Side-chain swaps in a nanobody against an iron-sulfur cluster biosynthesis protein

The target was an iron-sulfur cluster biosynthesis family protein from Scopulibacillus.

Target sequence: MDIKFTNKAKEIIKGKLKENTASGFLKLIYDTVGCGCVNDGVIHLAYVSEIEPDDIRVDTNEWPVYIQAQFEIYYNEEMTIDYLDKYQCFQLKSPNQIMNPRMKWVKS

Starting nanobody, numbered sequentially: QVQLQESGGGLVQAGGSLRLSCAASGYSISYLDMGWYRQAPGKEREFVAAISTIGNTGYADSVKGRFTISRDNAKNTVYLQMNSLKPEDTAVYYCAAEDPWREDLEYWGQGTQVTVSS

Predicted structure:
Amino acid sequence: MDIKFTNKAKEIIKGKLKENTASGFLKLIYDTVGCGCVNDGVIHLAYVSEIEPDDIRVDTNEWPVYIQAQFEIYYNEEMTIDYLDKYQCFQLKSPNQIMNPRMKWVKS
Amino acid sequence: QVQLQESGGGLVQAGGSLRLSCAASGYSISYLDMGWYRQAPGKEREFVAAISTIGNTGYADSVKGRFTISRDNAKNTVYLQMNSLKPEDTAVYYCAAEDPWREDLEYWGQGTQVTVSS
């Protein structure tokens, strides 16, 4: 699995991390709350204080990103995290498809 | 098909306020990114404001702090509150909709004239 940040995404995340004094981890969270079906989950980009023991660490072109092992099958082998200034939100995509066109940033 | 109809334009004195409305029909705007653009005579159409399906907003630098975009999904309508208007804000204002999952699908209204006199 290969995850990359665009230069714009790196700039924005660096700014968010400067505002946060607590140490933490970047994690892609597959959120199934409110859908009732695991195949209809929504991916969020989160800054969390803790990771689970079985979380998968993915090295990137900047920071490690963790993913939930139980949801690994919903991710692609190659993914890019981008930031859209027009909408002030992130985007997750792969070479062949958009995975989340408007991805929420969540701070725990 | 999505049809967009702008209203609320008109003539206003500098320093005044207007509220533009964009009523959508044929599809729910809850699935769409919505935005406002404007075009002054002899100039290219420029971005003014946008609101995403998840509620995030973005603004052109020239309107930040003066204009506010909002949406009411229950009324299938998008608004642009324009405060502290300047003669430079004089333009035809267009409502636009975009499918976030289909980058080639966009919809435009016919536009509404806003004229700000000094």
């Amino acid at each position: 699995m290969d995850i990359k940040f665009t230069n714009k995404a790196k700039e924005i995340i660096k700014g968010k991390l400067k505002e946060n004094t607590a140490s933490g981890f970047l994690k892609l969270i597959y959120d199934t709350v409110g859908c009732g079906c695991v195949n209809d989950g929504v991916i969020h980009l989160a800054y969390v204080s803790e990771i689970e023991p079985d979380d998968i660490r993915v090295d990137t072109n900047e920071w490690p990103v963790y993913i939930q092992a139980q949801f690994e099958i919903y991710y692609n082998e190659e993914m890019t995290i981008d930031y859209l200034d027009k909408y002030q939100c992130f985007q997750l995509k792969s070479p062949n498809q958009i995975m989340n066109p408007r991805m929420k940033w969540v701070k725990s | 098909q999505v049809q967009l109809q702008e209203s609320g334009g008109g003539l206003v004195q500098a320093g005044g306020s207007l509220r533009l409305s964009c009523a959508a029909s044929g599809y729910s705007i809850s699935y769409l990114d919505m935005g406002w653009y404007r075009q002054a005579p002899g100039k290219e159409r420029e971005f003014v404001a946008a609101i995403s399906t998840i509620g995030n907003t973005g603004y052109a630098d020239s309107v930040k702090g003066r204009f506010t975009i909002s949406r009411d999904n229950a009324k299938n309508t998008v608004y642009l509150q324009m405060n502290s208007l300047k003669p430079e804000d004089t333009a035809v204002y267009y409502c636009a909709a975009e499918d976030p999952w289909r980058e080639d699908l966009e919809y435009w209204g016919q536009g509404t004239q806003v004229t700000v006199s000094s």

All structures and binding effects here were computed, so experiments might show otherwise.

Round 1 tried N56R in the binder's CDR2 loop, where N56 hydrogen-bonded to the backbone of target Q88 and lay against Q88 and C89. With this swap, the binder ended up binding far worse in the prediction. No reliable pose emerged, but arginine was probably too long to reproduce asparagine's short reach to the backbone. The starting design remained the template for further swaps.

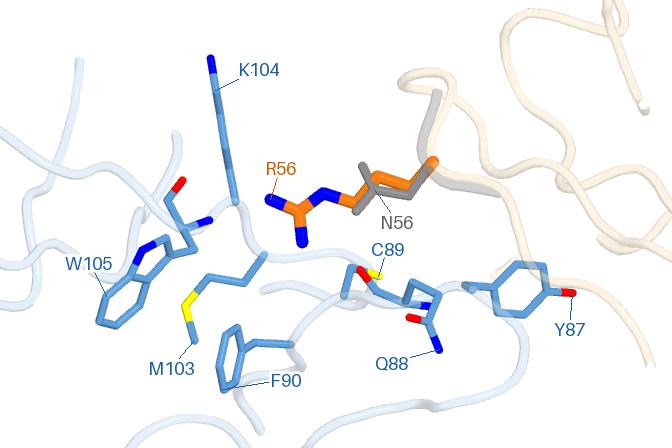
N56R overlaid on the earlier pose near target Y87, Q88 and C89, with the old side chain gray, the new one orange and target residues blue. Throughout, dashed lines are the polar contacts of just the one model drawn; only those that persist from model to model count as bonds in the text.

Round 2 combined G58K in CDR2 with P100T in CDR3. G58 grazed target K86 and Q88, while P100 rested on target P101 and R102. Modeling suggested that the binder lost much of its affinity, and its placement became uncertain. Lysine may have been repelled by K86, or losing proline may have loosened CDR3, but the effects could not be separated.

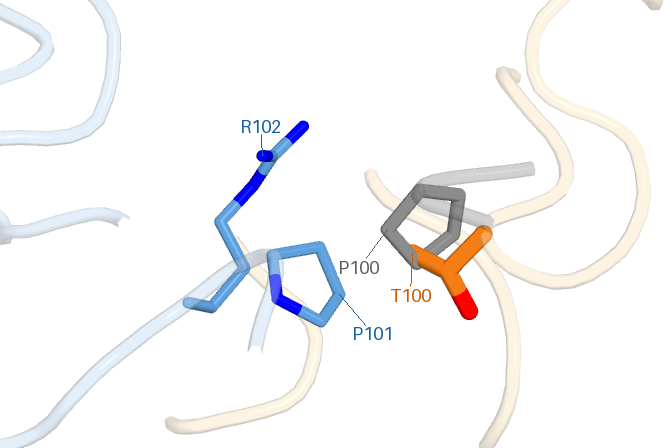
P100T overlaid on the earlier pose beside target P101 and R102.

Round 3 paired T57H with W101S. T57 in CDR2 brushed target K86, Y87 and Q88, and W101 in CDR3 covered target I98, M99 and P101. Predicted binding went down sharply, with no dependable pose. Removing a large aromatic ring from that hydrophobic patch was a plausible cause, though the histidine could have contributed.

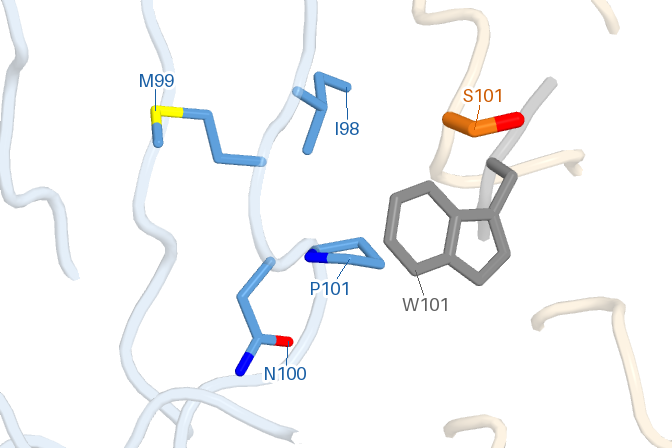
W101S with target I98, M99, N100 and P101.

Round 4 made D33K in CDR1, where the aspartate touched target Y87 and formed a salt bridge with target R102. The binder ended up with far weaker predicted binding. It could not be placed reliably, presumably because the charge reversal turned attraction to R102 into repulsion.

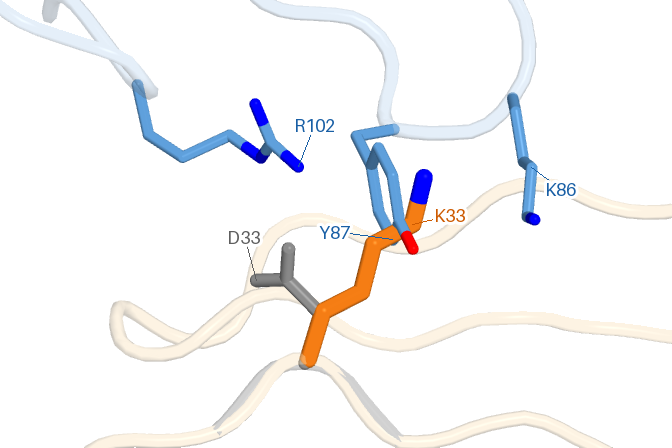
D33K overlaid on the earlier pose near target K86, Y87 and R102.

Round 5 combined T57A with L105S. T57 only skimmed target K86, Y87 and Q88, and L105 in CDR3 had no consistent target contact. Modeling suggested that the binder gained affinity, and this design became the template.

A57 skimmed the same residues, and S105 still had no lasting partner. Elsewhere, binder S52 gained contact with target R102, binder E103 lost contact with target I98, and binder G58 now shared a backbone hydrogen bond with target K86. CDR2 may have settled more favorably, but neither swap could be credited alone.

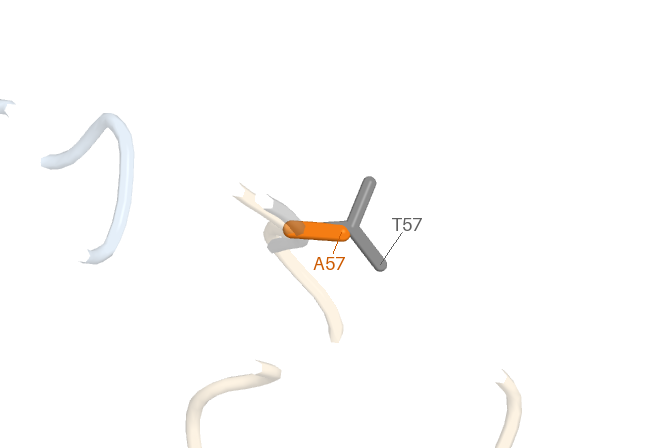
T57A, with no target residue near enough to draw.

Round 6 tried G58I, replacing the glycine whose backbone bonded to that of target K86. Computed binding went down steeply. The isoleucine leaned on target Y87 and Q88, and binder N56 gained a hydrogen bond to the Y87 backbone, but binder Y37, F47 and A50 all lost hold of K86. The added bulk apparently displaced that lysine from its seat, at a cost the new contacts did not repay.

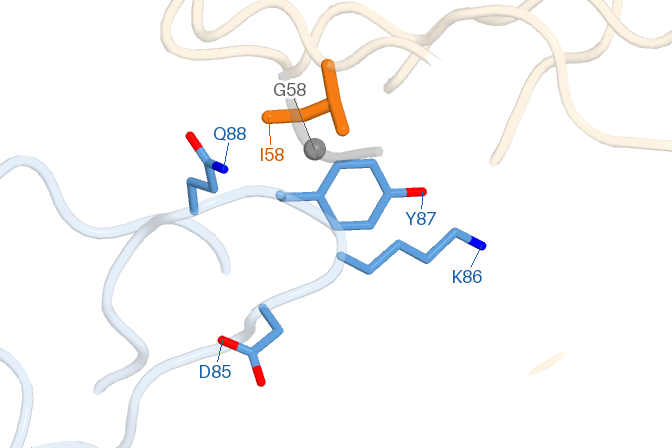
G58I with target D85, K86, Y87 and Q88.

Round 7 made G58Q at the same glycine beside target K86. The binder ended up binding far worse in the model and had no trustworthy pose. Since a flexible polar residue also fared poorly, space seemed more important here than polarity.

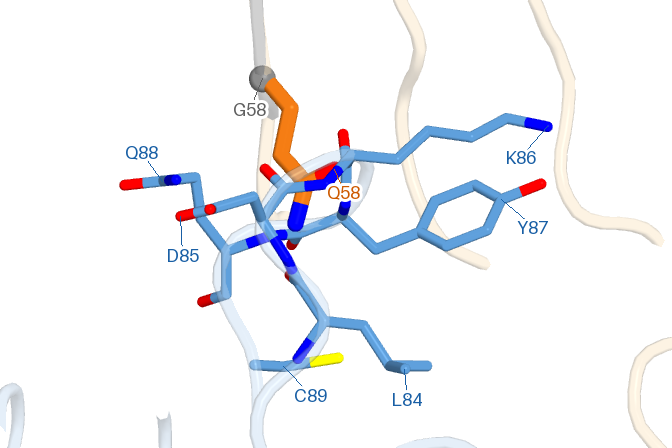
G58Q overlaid on the earlier pose along target L84 through C89.

Round 8 joined N56I with A57T, which restored the original threonine. N56 touched target Q88 and bonded to its backbone, while A57 grazed target K86 through Q88. Modeling suggested a large loss of affinity, and the pose was unresolved. Isoleucine's side chain cannot hydrogen-bond, which, together with round 1, pointed to a need for asparagine, although the threonine may have shared the blame.

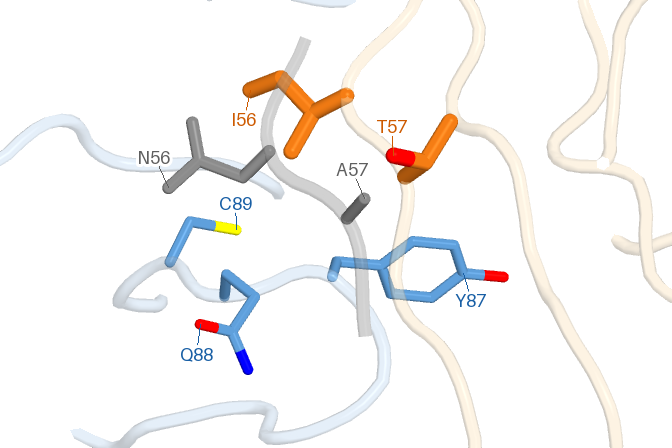
N56I and A57T with target Y87, Q88 and C89.

Round 9 tried G58S, adding a small polar side chain where the binder's backbone met that of target K86. Predicted binding fell a long way. Serine did hydrogen-bond to the K86 backbone, but binder E98 lost its salt bridge to K86, and binder S52 lost contact with target R102. Even this small addition seemed to shift the interface.

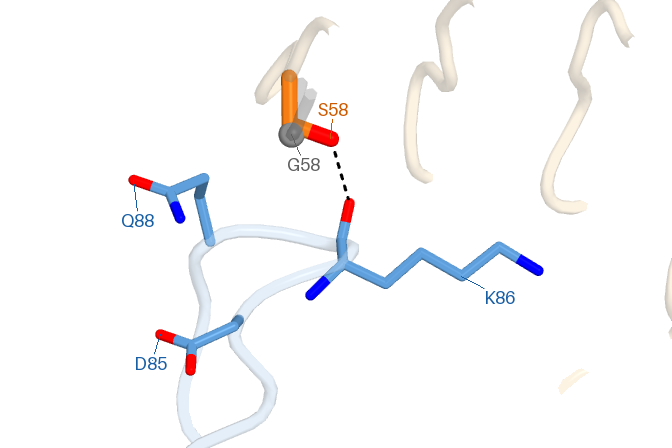
G58S with target D85, K86 and Q88.

Round 10 made D33N, neutralizing the residue that touched target Y87 and paired with target R102. The binder ended up with much poorer predicted binding and no clear pose. Asparagine has nearly the shape of aspartate, so the negative charge itself probably mattered.

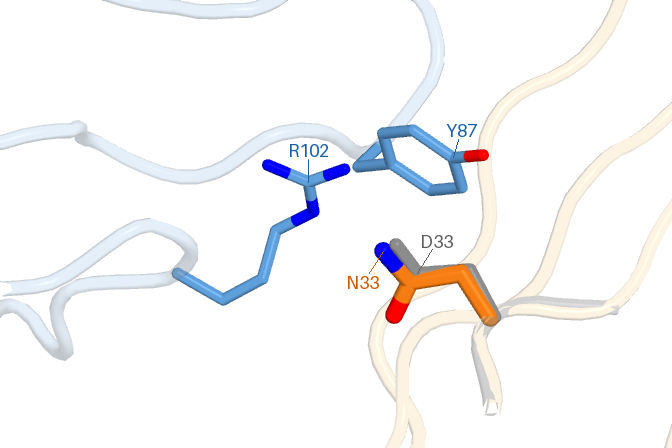
D33N overlaid on the earlier pose beside target Y87 and R102.

Round 11 tried G58D, putting an acid at the backbone contact with target K86. Modeling suggested that the binder lost a great deal of affinity, and no dependable contacts could be read. Any attraction to the lysine was probably outweighed by crowding or by the loss of glycine's backbone freedom.

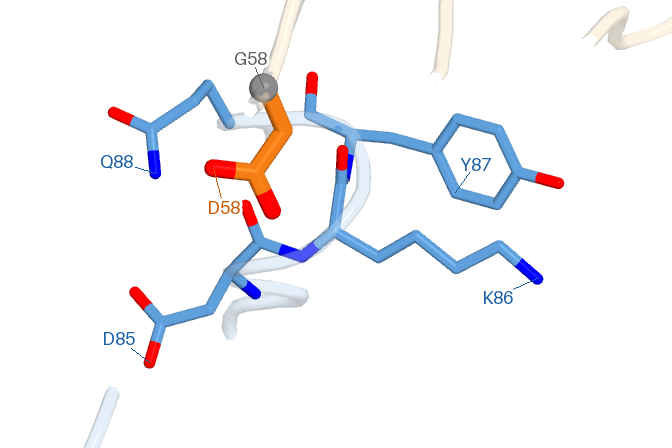
G58D overlaid on the earlier pose near target D85 through Q88.

Round 12 made S52A in CDR2, where the serine sat against target Y87 and R102. Predicted binding went up, and the swap joined the template. Alanine kept both contacts, and binder I54 gained one with target C89. The hydroxyl was apparently dispensable, and a methyl group may have suited the tyrosine ring better, since burying a polar group without a partner costs energy.

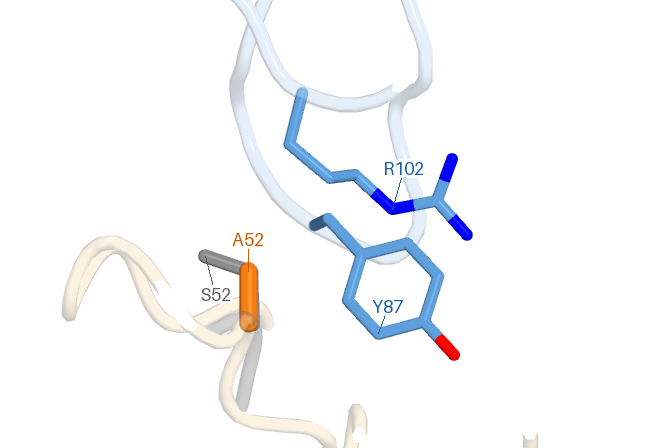
S52A with target Y87 and R102.

Round 13 tried E98D in CDR3. The glutamate formed salt bridges with target K86 and R102 and a hydrogen bond with target Y87. The binder ended up binding far worse in the prediction, without a reliable pose. Aspartate kept the charge but, being one carbon shorter, probably could not reach the same partners.

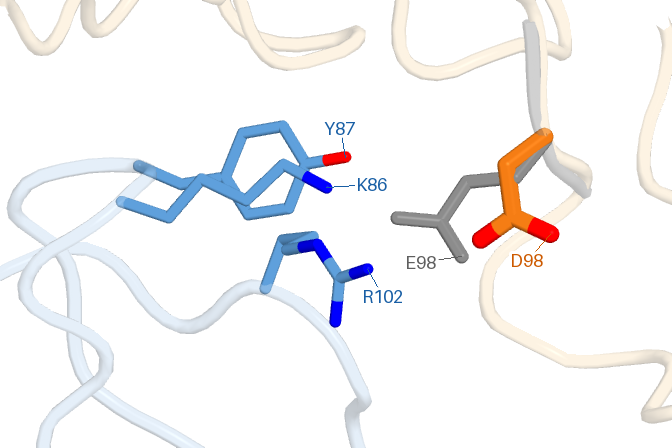
E98D overlaid on the earlier pose among target K86, Y87 and R102.

Round 14 combined I54V with G58P in CDR2. I54 lay against target C89, R102 and K104, and in this template G58 only brushed target D85, K86 and Q88. Modeling suggested that affinity dropped heavily.

Valine kept R102 and K104 but lost C89, while proline pressed on target Y87 and Q88. Binder N56 gained a bond to the Y87 backbone, but binder F47 and A50 lost K86, and binder A52 lost R102. The resemblance to round 6 cast suspicion on proline, though valine was never tested alone.

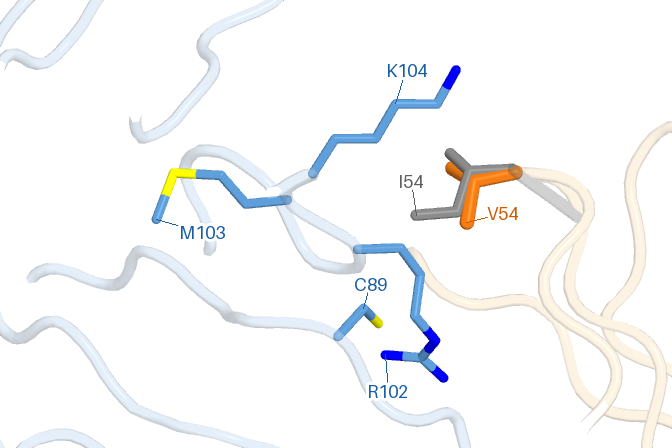
I54V with target C89, R102, M103 and K104.

Round 15 made D33E, lengthening the acid that touched target Y87 and bridged to target R102. Computed binding went far down, and the pose was uncertain. Charge alone was evidently not enough, and the site probably required aspartate's length too.

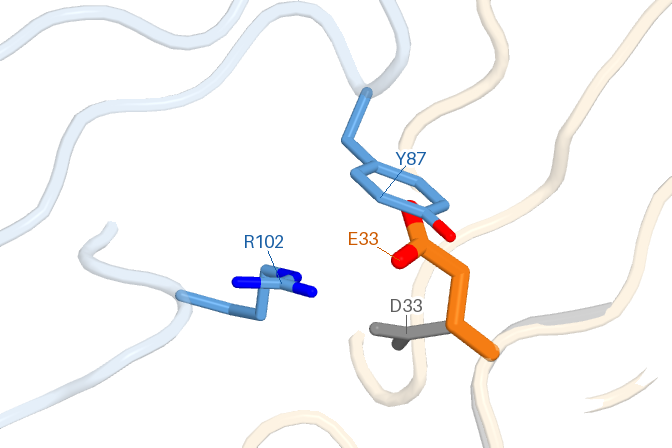
D33E overlaid on the earlier pose beside target Y87 and R102.

Round 16 tried G55D at a CDR2 glycine with no persistent target contact. The binder ended up binding better in the model, and the swap was kept. Aspartate had no regular partner either, so direct contacts did not explain the gain. Longer-range attraction to this positively charged surface was one possibility.

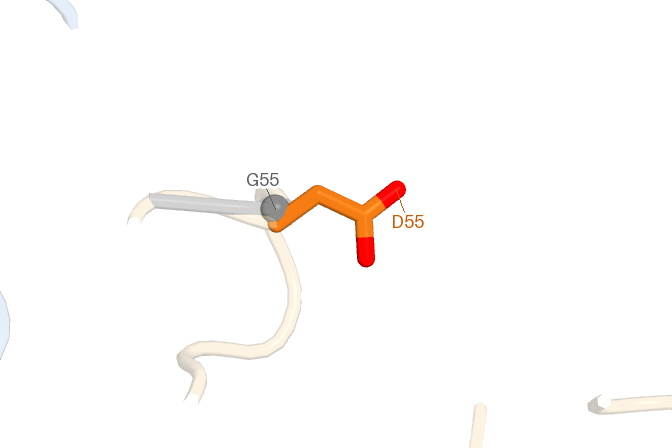
G55D, with no target residue near enough to draw.

The best design carried S52A, G55D, T57A and L105S. It was predicted to bind far better than the starting nanobody, with a confidently modeled interface.

Final sequence: QVQLQESGGGLVQAGGSLRLSCAASGYSISYLDMGWYRQAPGKEREFVAAIATIDNAGYADSVKGRFTISRDNAKNTVYLQMNSLKPEDTAVYYCAAEDPWREDSEYWGQGTQVTVSS

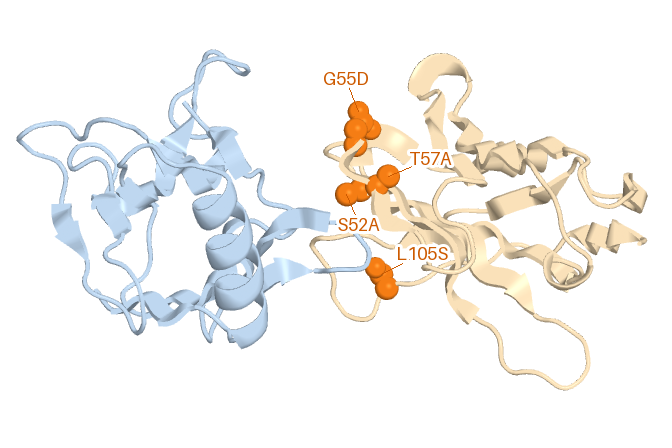
The whole final complex, with the target pale blue, the binder pale orange and side chains that differ from the start as orange spheres.

Overall, the predictions favored a binder that met target K86, Y87 and R102 with precisely sized acids: aspartate at binder position 33 for R102, and glutamate at 98 for all three. Binder Y37, F47 and A50 held target K86, while binder N56 supplied a short polar link to the backbone of target Q88. Nonpolar contact came from binder I54 on target C89, R102 and K104, binder P100 on target P101 and R102, and binder W101 on target I98, M99 and P101, although none of these three was changed alone. Binder E103 added a salt bridge to target K93.

The predicted gains came from modest changes around that core: a small nonpolar residue at binder position 52, aspartate at 55, and alanine at 57 together with serine at 105. The predictions argued against changing the charge or length of binder D33, shortening E98, replacing N56, or giving up G58, where every design with a side chain fared far worse.